A minibinder against 5-hydroxyisourate hydrolase

The binder covers a surface of 5-hydroxyisourate hydrolase made of several strands and their adjoining loops. It is a 91-residue minibinder that meets this surface with its second and third helices and a strand of its own. All structures here are computed, and every reported effect on binding comes from calculation rather than experiment.

Target: MKKTASLLMLTTLAFAPAAFSAPAGTLSVHILDQQTGMPPSDVTVTLEKQQQDKWTPIASGKTDHDGRIKSLYPEDQDMQPGVYKVAFKTADYFHGKKLDSFFPEIPVLFTVTRTNEKLHIPLLLSQYGYSTYKGS

Starting binder: MSEKVKELRERFERILKRLREAKKEEDEEEFDEVREEFRKLIREAEKESKNDRENRREIDRIIREFALEFMMIEDGEEDPEWIVHYGAPNQ

In silico complex, binder last:
């Protein structure tokens, strides 16, 4: 009879994850080109954590066809509280289009206050400016 | 606000209304169709900004406003706590 009780528990667990949109890990990013409305693919994005007044590399990824990295933080590790820097390596994207880029890269610094806090760092990108936001 | 600028804003507003409805209904086919219309309007507005010095600043502001809102819709963000803009003067 224990297997029947386990089945009931599995039924209750199956409903929680379906309420959320993207299957992102603890940290996701999204880039949109403001000038074209297109998502830049193959853009390098790096993640560093501040430790003892230095930046320690944590991860690196490239944006997919939709301009996203769904899980920039390694999925097999807990994301610990601290100060982080996401760096969008956007200059090569513009240079590949034969356009100038005012920014050699775009850093976004943020504080994580809870283990495995789910975070999304979007970037609306142009040659001369950018926008970002934090959703609630 | 010039009639051209007002008309451009209205066109973007109609597109975003369709995008929000498609997102709410989970209608991926409609969303993809309207996304392409949004991209065409962005490119048209960018061209107009370059050709209309009198309205350039206001057209550029509209482009940024609506591109940001489009991105929020794609990400499922309804009401971000804050938005940060960094840019050259005249944006």
């Amino acid at each position: 009879m224990k297997k029947t009780a386990s089945l009931l528990m599995l039924t209750t667990l199956a409903f929680a994850p379906a309420a959320f949109s993207a299957p992102a890990g603890t940290l996701s990013v999204h880039i949109l080109d403001q000038q074209t409305g297109m998502p830049p693919s193959d853009v390098t994005v790096t993640l560093e954590k501040q430790q003892q007044d230095k930046w320690t590399p944590i991860a690196s990824g490239k944006t997919d066809h939709d301009g996203r990295i769904k899980s920039l933080y390694p999925e097999d590790q807990d994301m610990q509280p601290g100060v982080y820097k996401v760096a969008f390596k956007t200059a090569d994207y513009f240079h590949g289009k034969k356009l100038d880029s005012f920014f050699p890269e775009i850093p976004v610094l943020f504080t994580v206050t809870r283990t495995n806090e789910k975070l999304h760092i979007p970037l609306l990108l142009s040659q001369y400016g950018y926008s970002t936001y934090k959703g609630s | 606000m010039s009639e051209k600028v007002k008309e451009l804003r209205e066109r973007f507003e109609r597109i975003l209304k369709r995008l929000r409805e498609a997102k709410k209904e989970e209608d991926e086919e409609e969303f993809d169709e309207v996304r392409e219309e949004f991209r065409k309007l962005i490119r048209e507005a960018e061209k107009e900004s370059k050709n209309d010095r009198e309205n350039r600043r206001e057209i550029d502001r509209i482009i940024r406003e609506f591109a940001l809102e489009f991105m929020m819709i794609e990400d499922g963000e309804e009401d971000p706590e804050w938005i940060v803009h960094y840019g050259a003067p005249n944006q």

Each mutant is compared with its parent, the best design up to that point. All mutations are in the binder, and the target's residues are identified as such.

1. D75Q and E77A alter the starting design. D75, on helix 3, hydrogen-bonds to target H30, H120 and Y133 and forms a salt bridge with target R68; loop residue E77 lies against target Y133. When the pair is modeled, the complex is strongly destabilized. Q75 hydrogen-bonds only to target R68 and H120, and A77 has no lasting contact. Removing both negative charges near this basic patch may be the cause.

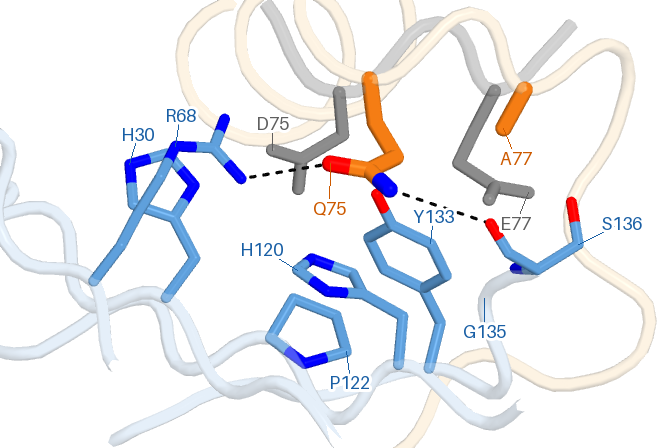
D75Q and E77A near target H30, R68, H120 and Y133, with old side chains gray, new ones orange and target residues blue. Each close-up shows one of several predicted models, with close polar atoms joined by dashes; the text follows the consensus of the predictions, so the two can differ.

2. E74Y and W82R replace a helix residue touching target H30 and a strand residue touching target K134. Predicted binding deteriorates. Y74 adds hydrogen bonds to target D66 and R68, but R82 makes little contact. An arginine beside the target's lysine may be unfavorable, though either mutation could be responsible.

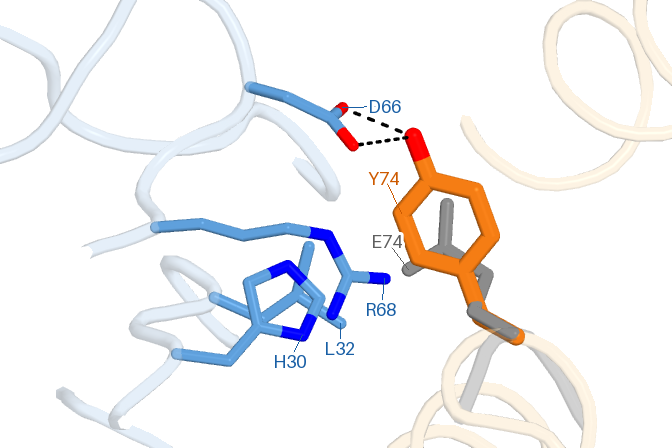
E74Y with target H30, L32, D66 and R68.

3. M72S shortens a side chain resting on target Y133, and E81Y replaces one that grazes target K134. Given both, the binder is predicted to bind no differently. Position 72 now makes a backbone hydrogen bond with target Y133, and Y81 leans on target K134, perhaps offsetting the lost methionine contact.

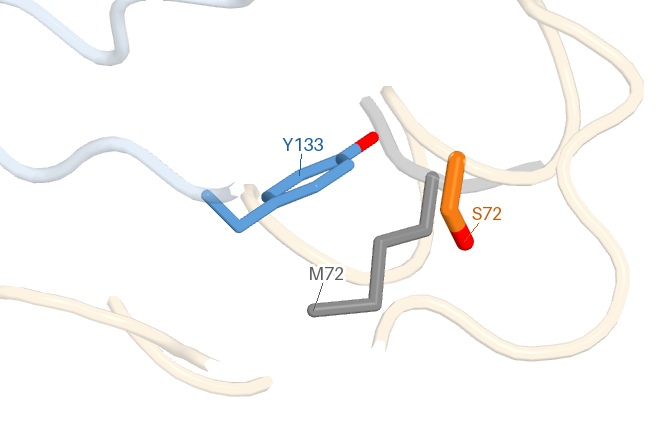
M72S beside target Y133.

4. I63V trims a residue marginally touching target Q34, while D75A removes the carboxylate bonded to target H30, R68, H120 and Y133. In the model, the complex is essentially unaffected. A75 loses those bonds, while helix 2 gains contacts with target Q35, T36 and G37. These may compensate, but the aspartate's network is evidently not indispensable.

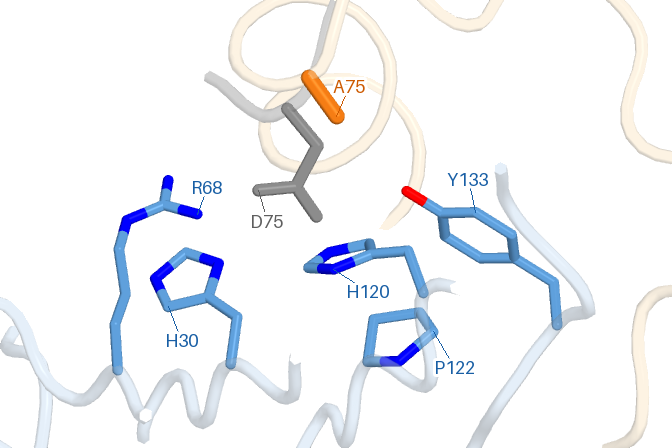
D75A with target H30, R68, H120 and Y133.

5. E46D shortens a helix 2 residue touching target Q35. Y86V changes a strand residue that lies against target Y130 and pairs with its backbone. Predicted binding improves, and this mutant becomes the parent. Both positions keep their contacts, and binder R43 now reaches target T36. Valine's preference for strands may help, although the contacts do not single out either mutation.

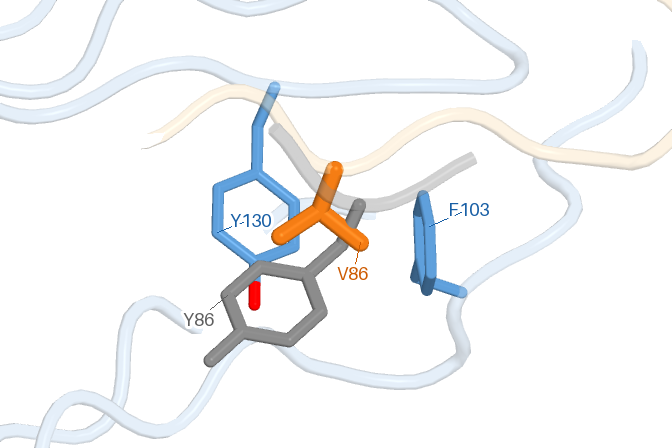
Y86V with target F103 and Y130.

6. A67L enlarges a helix 3 residue facing target L124, and N90G removes a side chain skimming target Y128. With these, the binder is predicted to bind worse. L67 also reaches target Q34, G90 has no steady partner, and contacts with target S136 disappear. Leucine may crowd the helix, or glycine may loosen the tail.

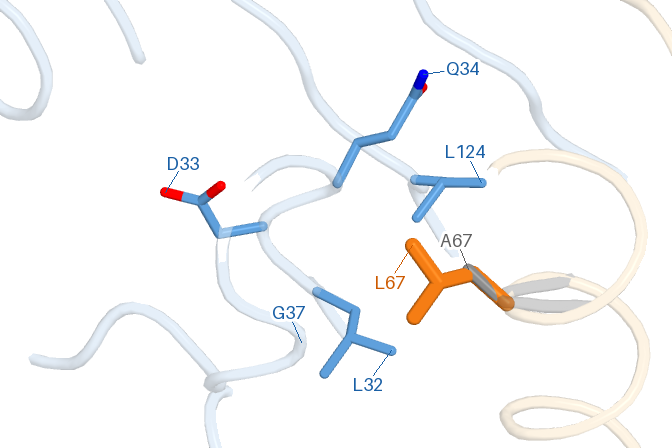
A67L with target L32, Q34 and L124.

7. M71S shortens a methionine nestled among target H30, I31, L32, P122, L123 and L124. A88I enlarges a loop residue touching target F102 and Y128. The modeled complex is destabilized. S71 hydrogen-bonds to target Y133 but retains only L124 of its former partners, while I88 keeps its backbone bond to target Y128. Vacating a largely hydrophobic pocket is the likelier cause.

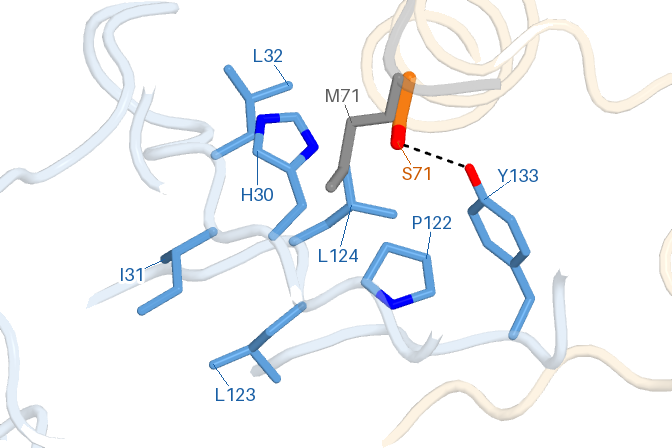
M71S among target H30, I31, L32, P122, L123, L124 and Y133.

8. R39I replaces an arginine that lies along target G37 and M38 and hydrogen-bonds to the G37 backbone. L68T replaces a leucine against target L124, S131 and Y133. Computed binding deteriorates. I39 keeps the packing without the hydrogen bond, and T68 scarcely reaches its neighbors. Either loss could matter, and threonine also suits a helix poorly.

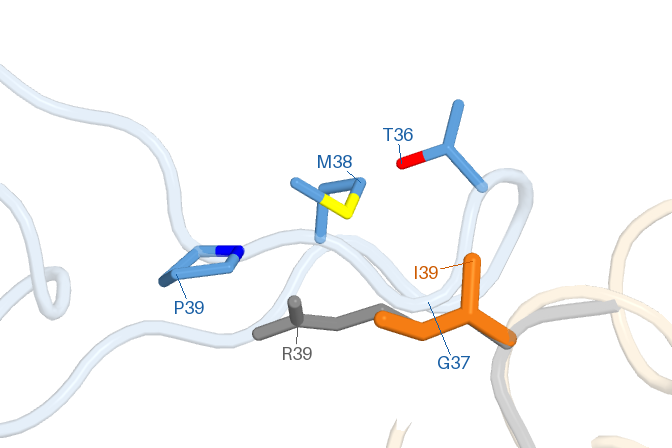
R39I beside target T36, G37, M38 and P39.

9. D75G removes the aspartate's network around target H30 and H120, and H85L replaces a hydrogen-bonding partner of target S131. This mutant is expected to bind worse. G75 only brushes target R68, and L85 touches target S131 without bonding. Since alanine was tolerated at 75, glycine's weakening of the helix or the loss of H85 may be responsible.

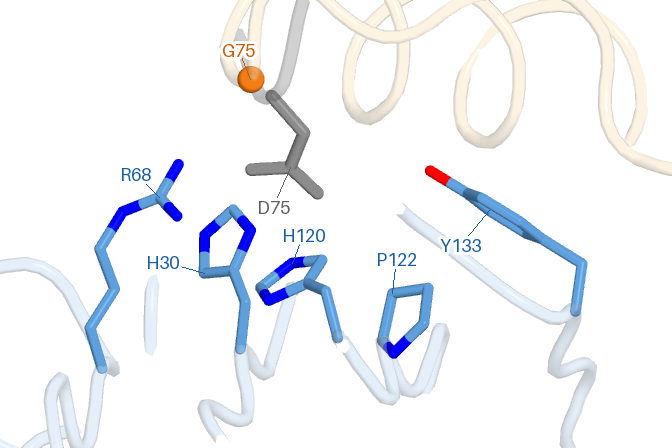
D75G with target H30, R68, H120 and Y133.

10. I42L and M72R change residues resting on target T36 and Y133, respectively. When they are modeled, the complex is destabilized. L42 moves to target Q34, and R72 stays on target Y133, which loses its hydrogen bond to binder D75. Serine was tolerated at 72, so the added charge or the changed shape at 42 is a plausible cause.

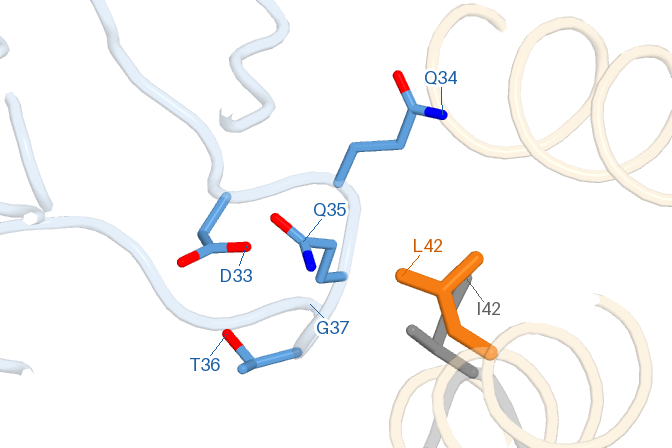
I42L beside target Q34, Q35, T36 and G37.

11. E77A removes a side chain that, in this parent, touches target Y133 and G135 and hydrogen-bonds to the S136 backbone. V84A trims a residue paired through its backbone with target T132. Predicted binding remains comparable. A77 nearly loses contact, while A84 preserves the pairing. Neither side chain seems essential, which suggests that D75Q contributed to the first mutant's decline.

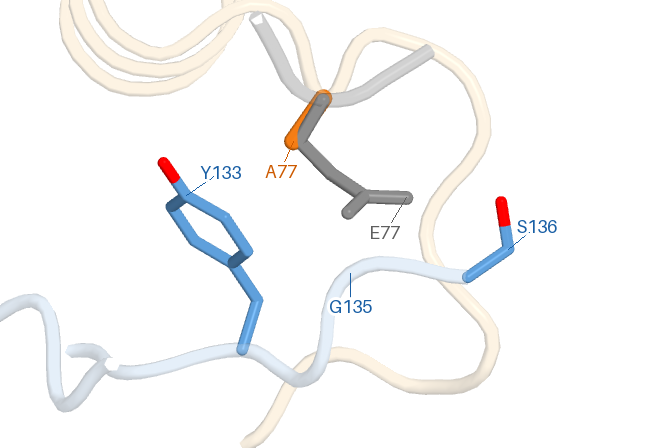
E77A with target Y133, G135 and S136.

12. D60L changes a residue at the fringe of target Q34, and L68M changes the leucine against target L124, S131 and Y133. The binder is expected to bind no differently. L60 remains peripheral, and M68 keeps the same partners, suggesting that either sizeable hydrophobic side chain can fill this space.

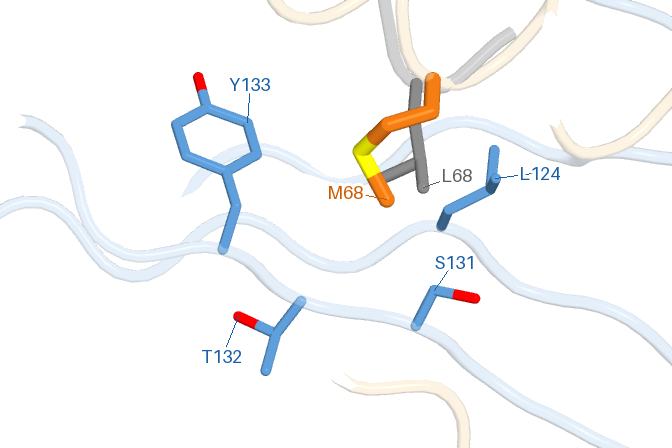
L68M with target L124, S131 and Y133.

13. R64A removes a long side chain lying on target Q34, and I83L reshapes a strand residue against target Y133. The computed complex is destabilized. A64 makes only glancing contact, L83 still meets target Y133, and contacts with target S136 are lost. The arginine's reach may matter, as may isoleucine's preference for strands.

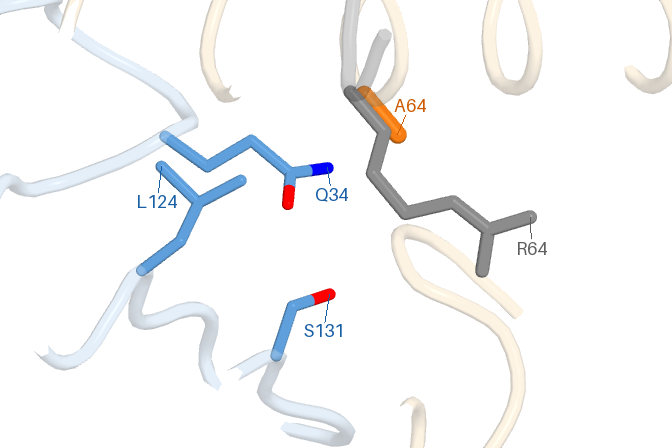
R64A with target Q34, L124 and S131.

14. M72L changes the methionine on target Y133. W82N replaces a tryptophan that covers target Y133 and K134 and pairs with the K134 backbone. Modeled binding remains comparable. L72 keeps its contact, but N82 hardly engages the target. The contacts do not explain why this loss costs so little.

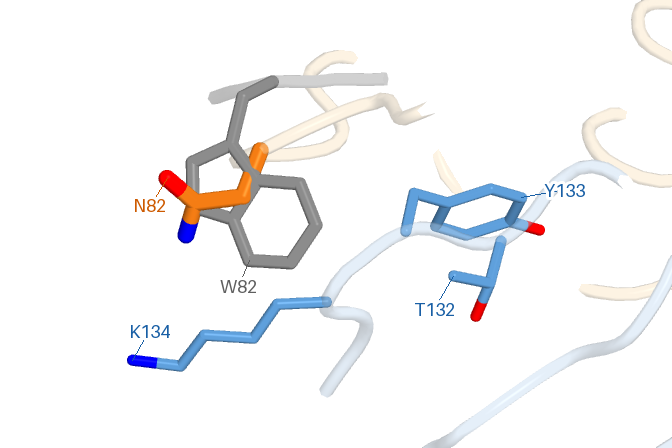
W82N with target T132, Y133 and K134.

15. R64S shortens the arginine on target Q34, and M72L again changes the residue on target Y133. Given these, the binder is predicted to bind worse. S64 hydrogen-bonds to target Q34 and L72 holds its place, but helix 2 loses contacts. Because M72L was tolerated in the previous mutant, losing the long side chain at 64 is the more probable cause.

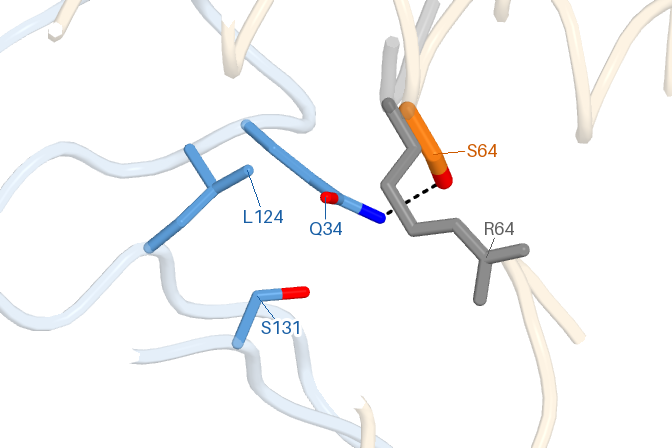
R64S with target Q34, L124 and S131.

16. E77W and A88L enlarge loop residues, the first touching target Y133, G135 and S136, the second target F102 and Y128. In the model, the complex is little affected. W77 extends to target H120 but gives up a hydrogen bond, and L88 keeps only its backbone bond to target Y128. Extra bulk appears to offer little here.

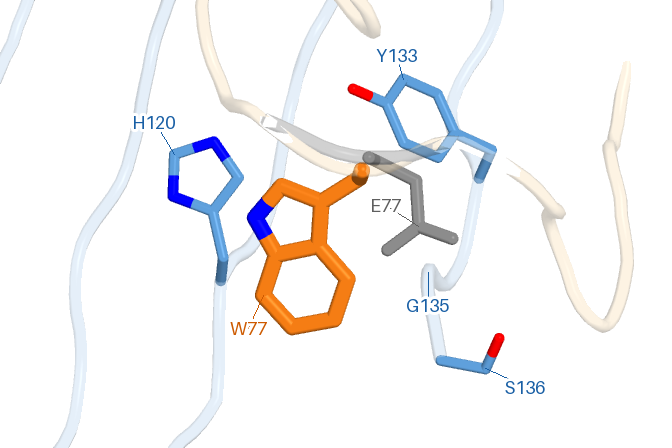
E77W with target H120, Y133, G135 and S136.

17. D75W places a large ring where aspartate bonded to target H30, R68, H120 and Y133, and H85L again removes the hydrogen-bonding partner of target S131. Predicted binding deteriorates. The binder shifts, with W75 lying against target A24, S28, R68 and H120 and L85 making little contact. Tryptophan may be too large for the site, although H85L could contribute.

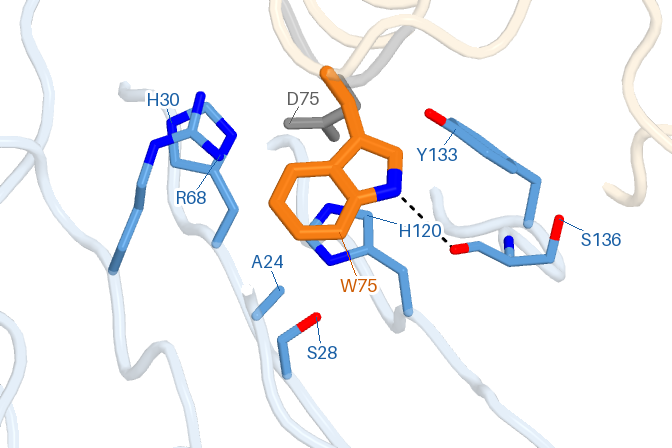
D75W with target A24, S28, H30, R68 and H120.

18. M71G removes the side chain filling the pocket around target L32, P122 and L124, and V84H changes the residue paired with target T132. This mutant is predicted to bind far worse. No reliable binding arrangement emerges, so new contacts cannot be assigned. An emptied pocket would agree with the M71S result, but H84 may add to the damage.

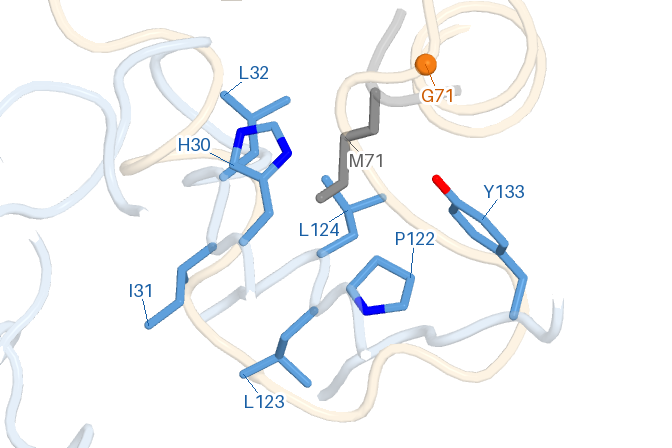
M71G, laid onto the parent's pose, with target H30, L32, P122 and L124.

19. R39S shortens the arginine lying along target G37 and M38, and V84I enlarges the residue paired with target T132. When both are modeled, the complex is stabilized, and this mutant replaces the parent. S39 hydrogen-bonds to the backbone of target T36, binder R35 and F38 gain contacts along target G37 to P39, and I84 keeps the pairing. A small polar residue may let helix 2 settle against this loop, though V84I could share the credit.

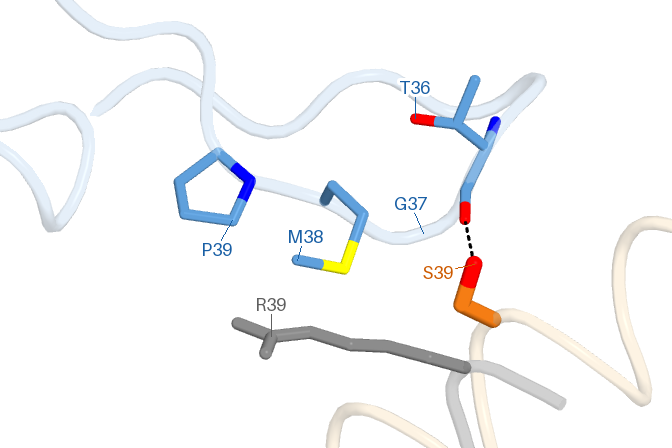
R39S beside target T36, G37, M38 and P39.

The best design overall carries R39S, E46D, V84I and Y86V. It is predicted to bind better than the starting design, and its interface is modeled with confidence.

Final binder: MSEKVKELRERFERILKRLREAKKEEDEEEFDEVREEFSKLIREADKESKNDRENRREIDRIIREFALEFMMIEDGEEDPEWIIHVGAPNQ

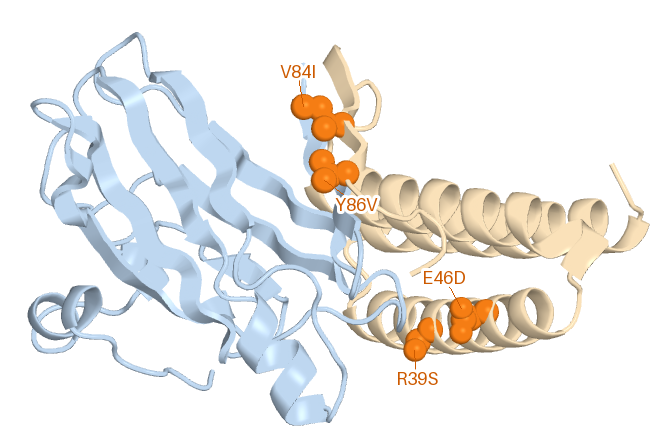
The final complex, with the target pale blue, the binder pale orange and side chains that differ from the start as orange spheres.

The predictions favor a binder that fills the target's pocket around L32, P122 and L124 with a long hydrophobic side chain such as M71, flanked by leucine or methionine at 68 and a small residue at 67. They also favor backbone pairing along target Y128 to K134, with the best design placing β-branched residues at 83, 84 and 86 and keeping histidine at 85. At the target's Q34 to P39 loop, the preferred combination is a long R64, isoleucine at 42 and a small polar residue at 39.

Aspartate at 75 suits the target's histidines and R68, although alanine is tolerated; glutamine, glycine and tryptophan there appear only in mutants predicted to be weaker. The models also argue against shortening the side chains at 64, 68 and 71, and suggest little gain from bulk at 77 or 88. Because every mutant carries a pair of mutations, these preferences for individual positions remain inferences.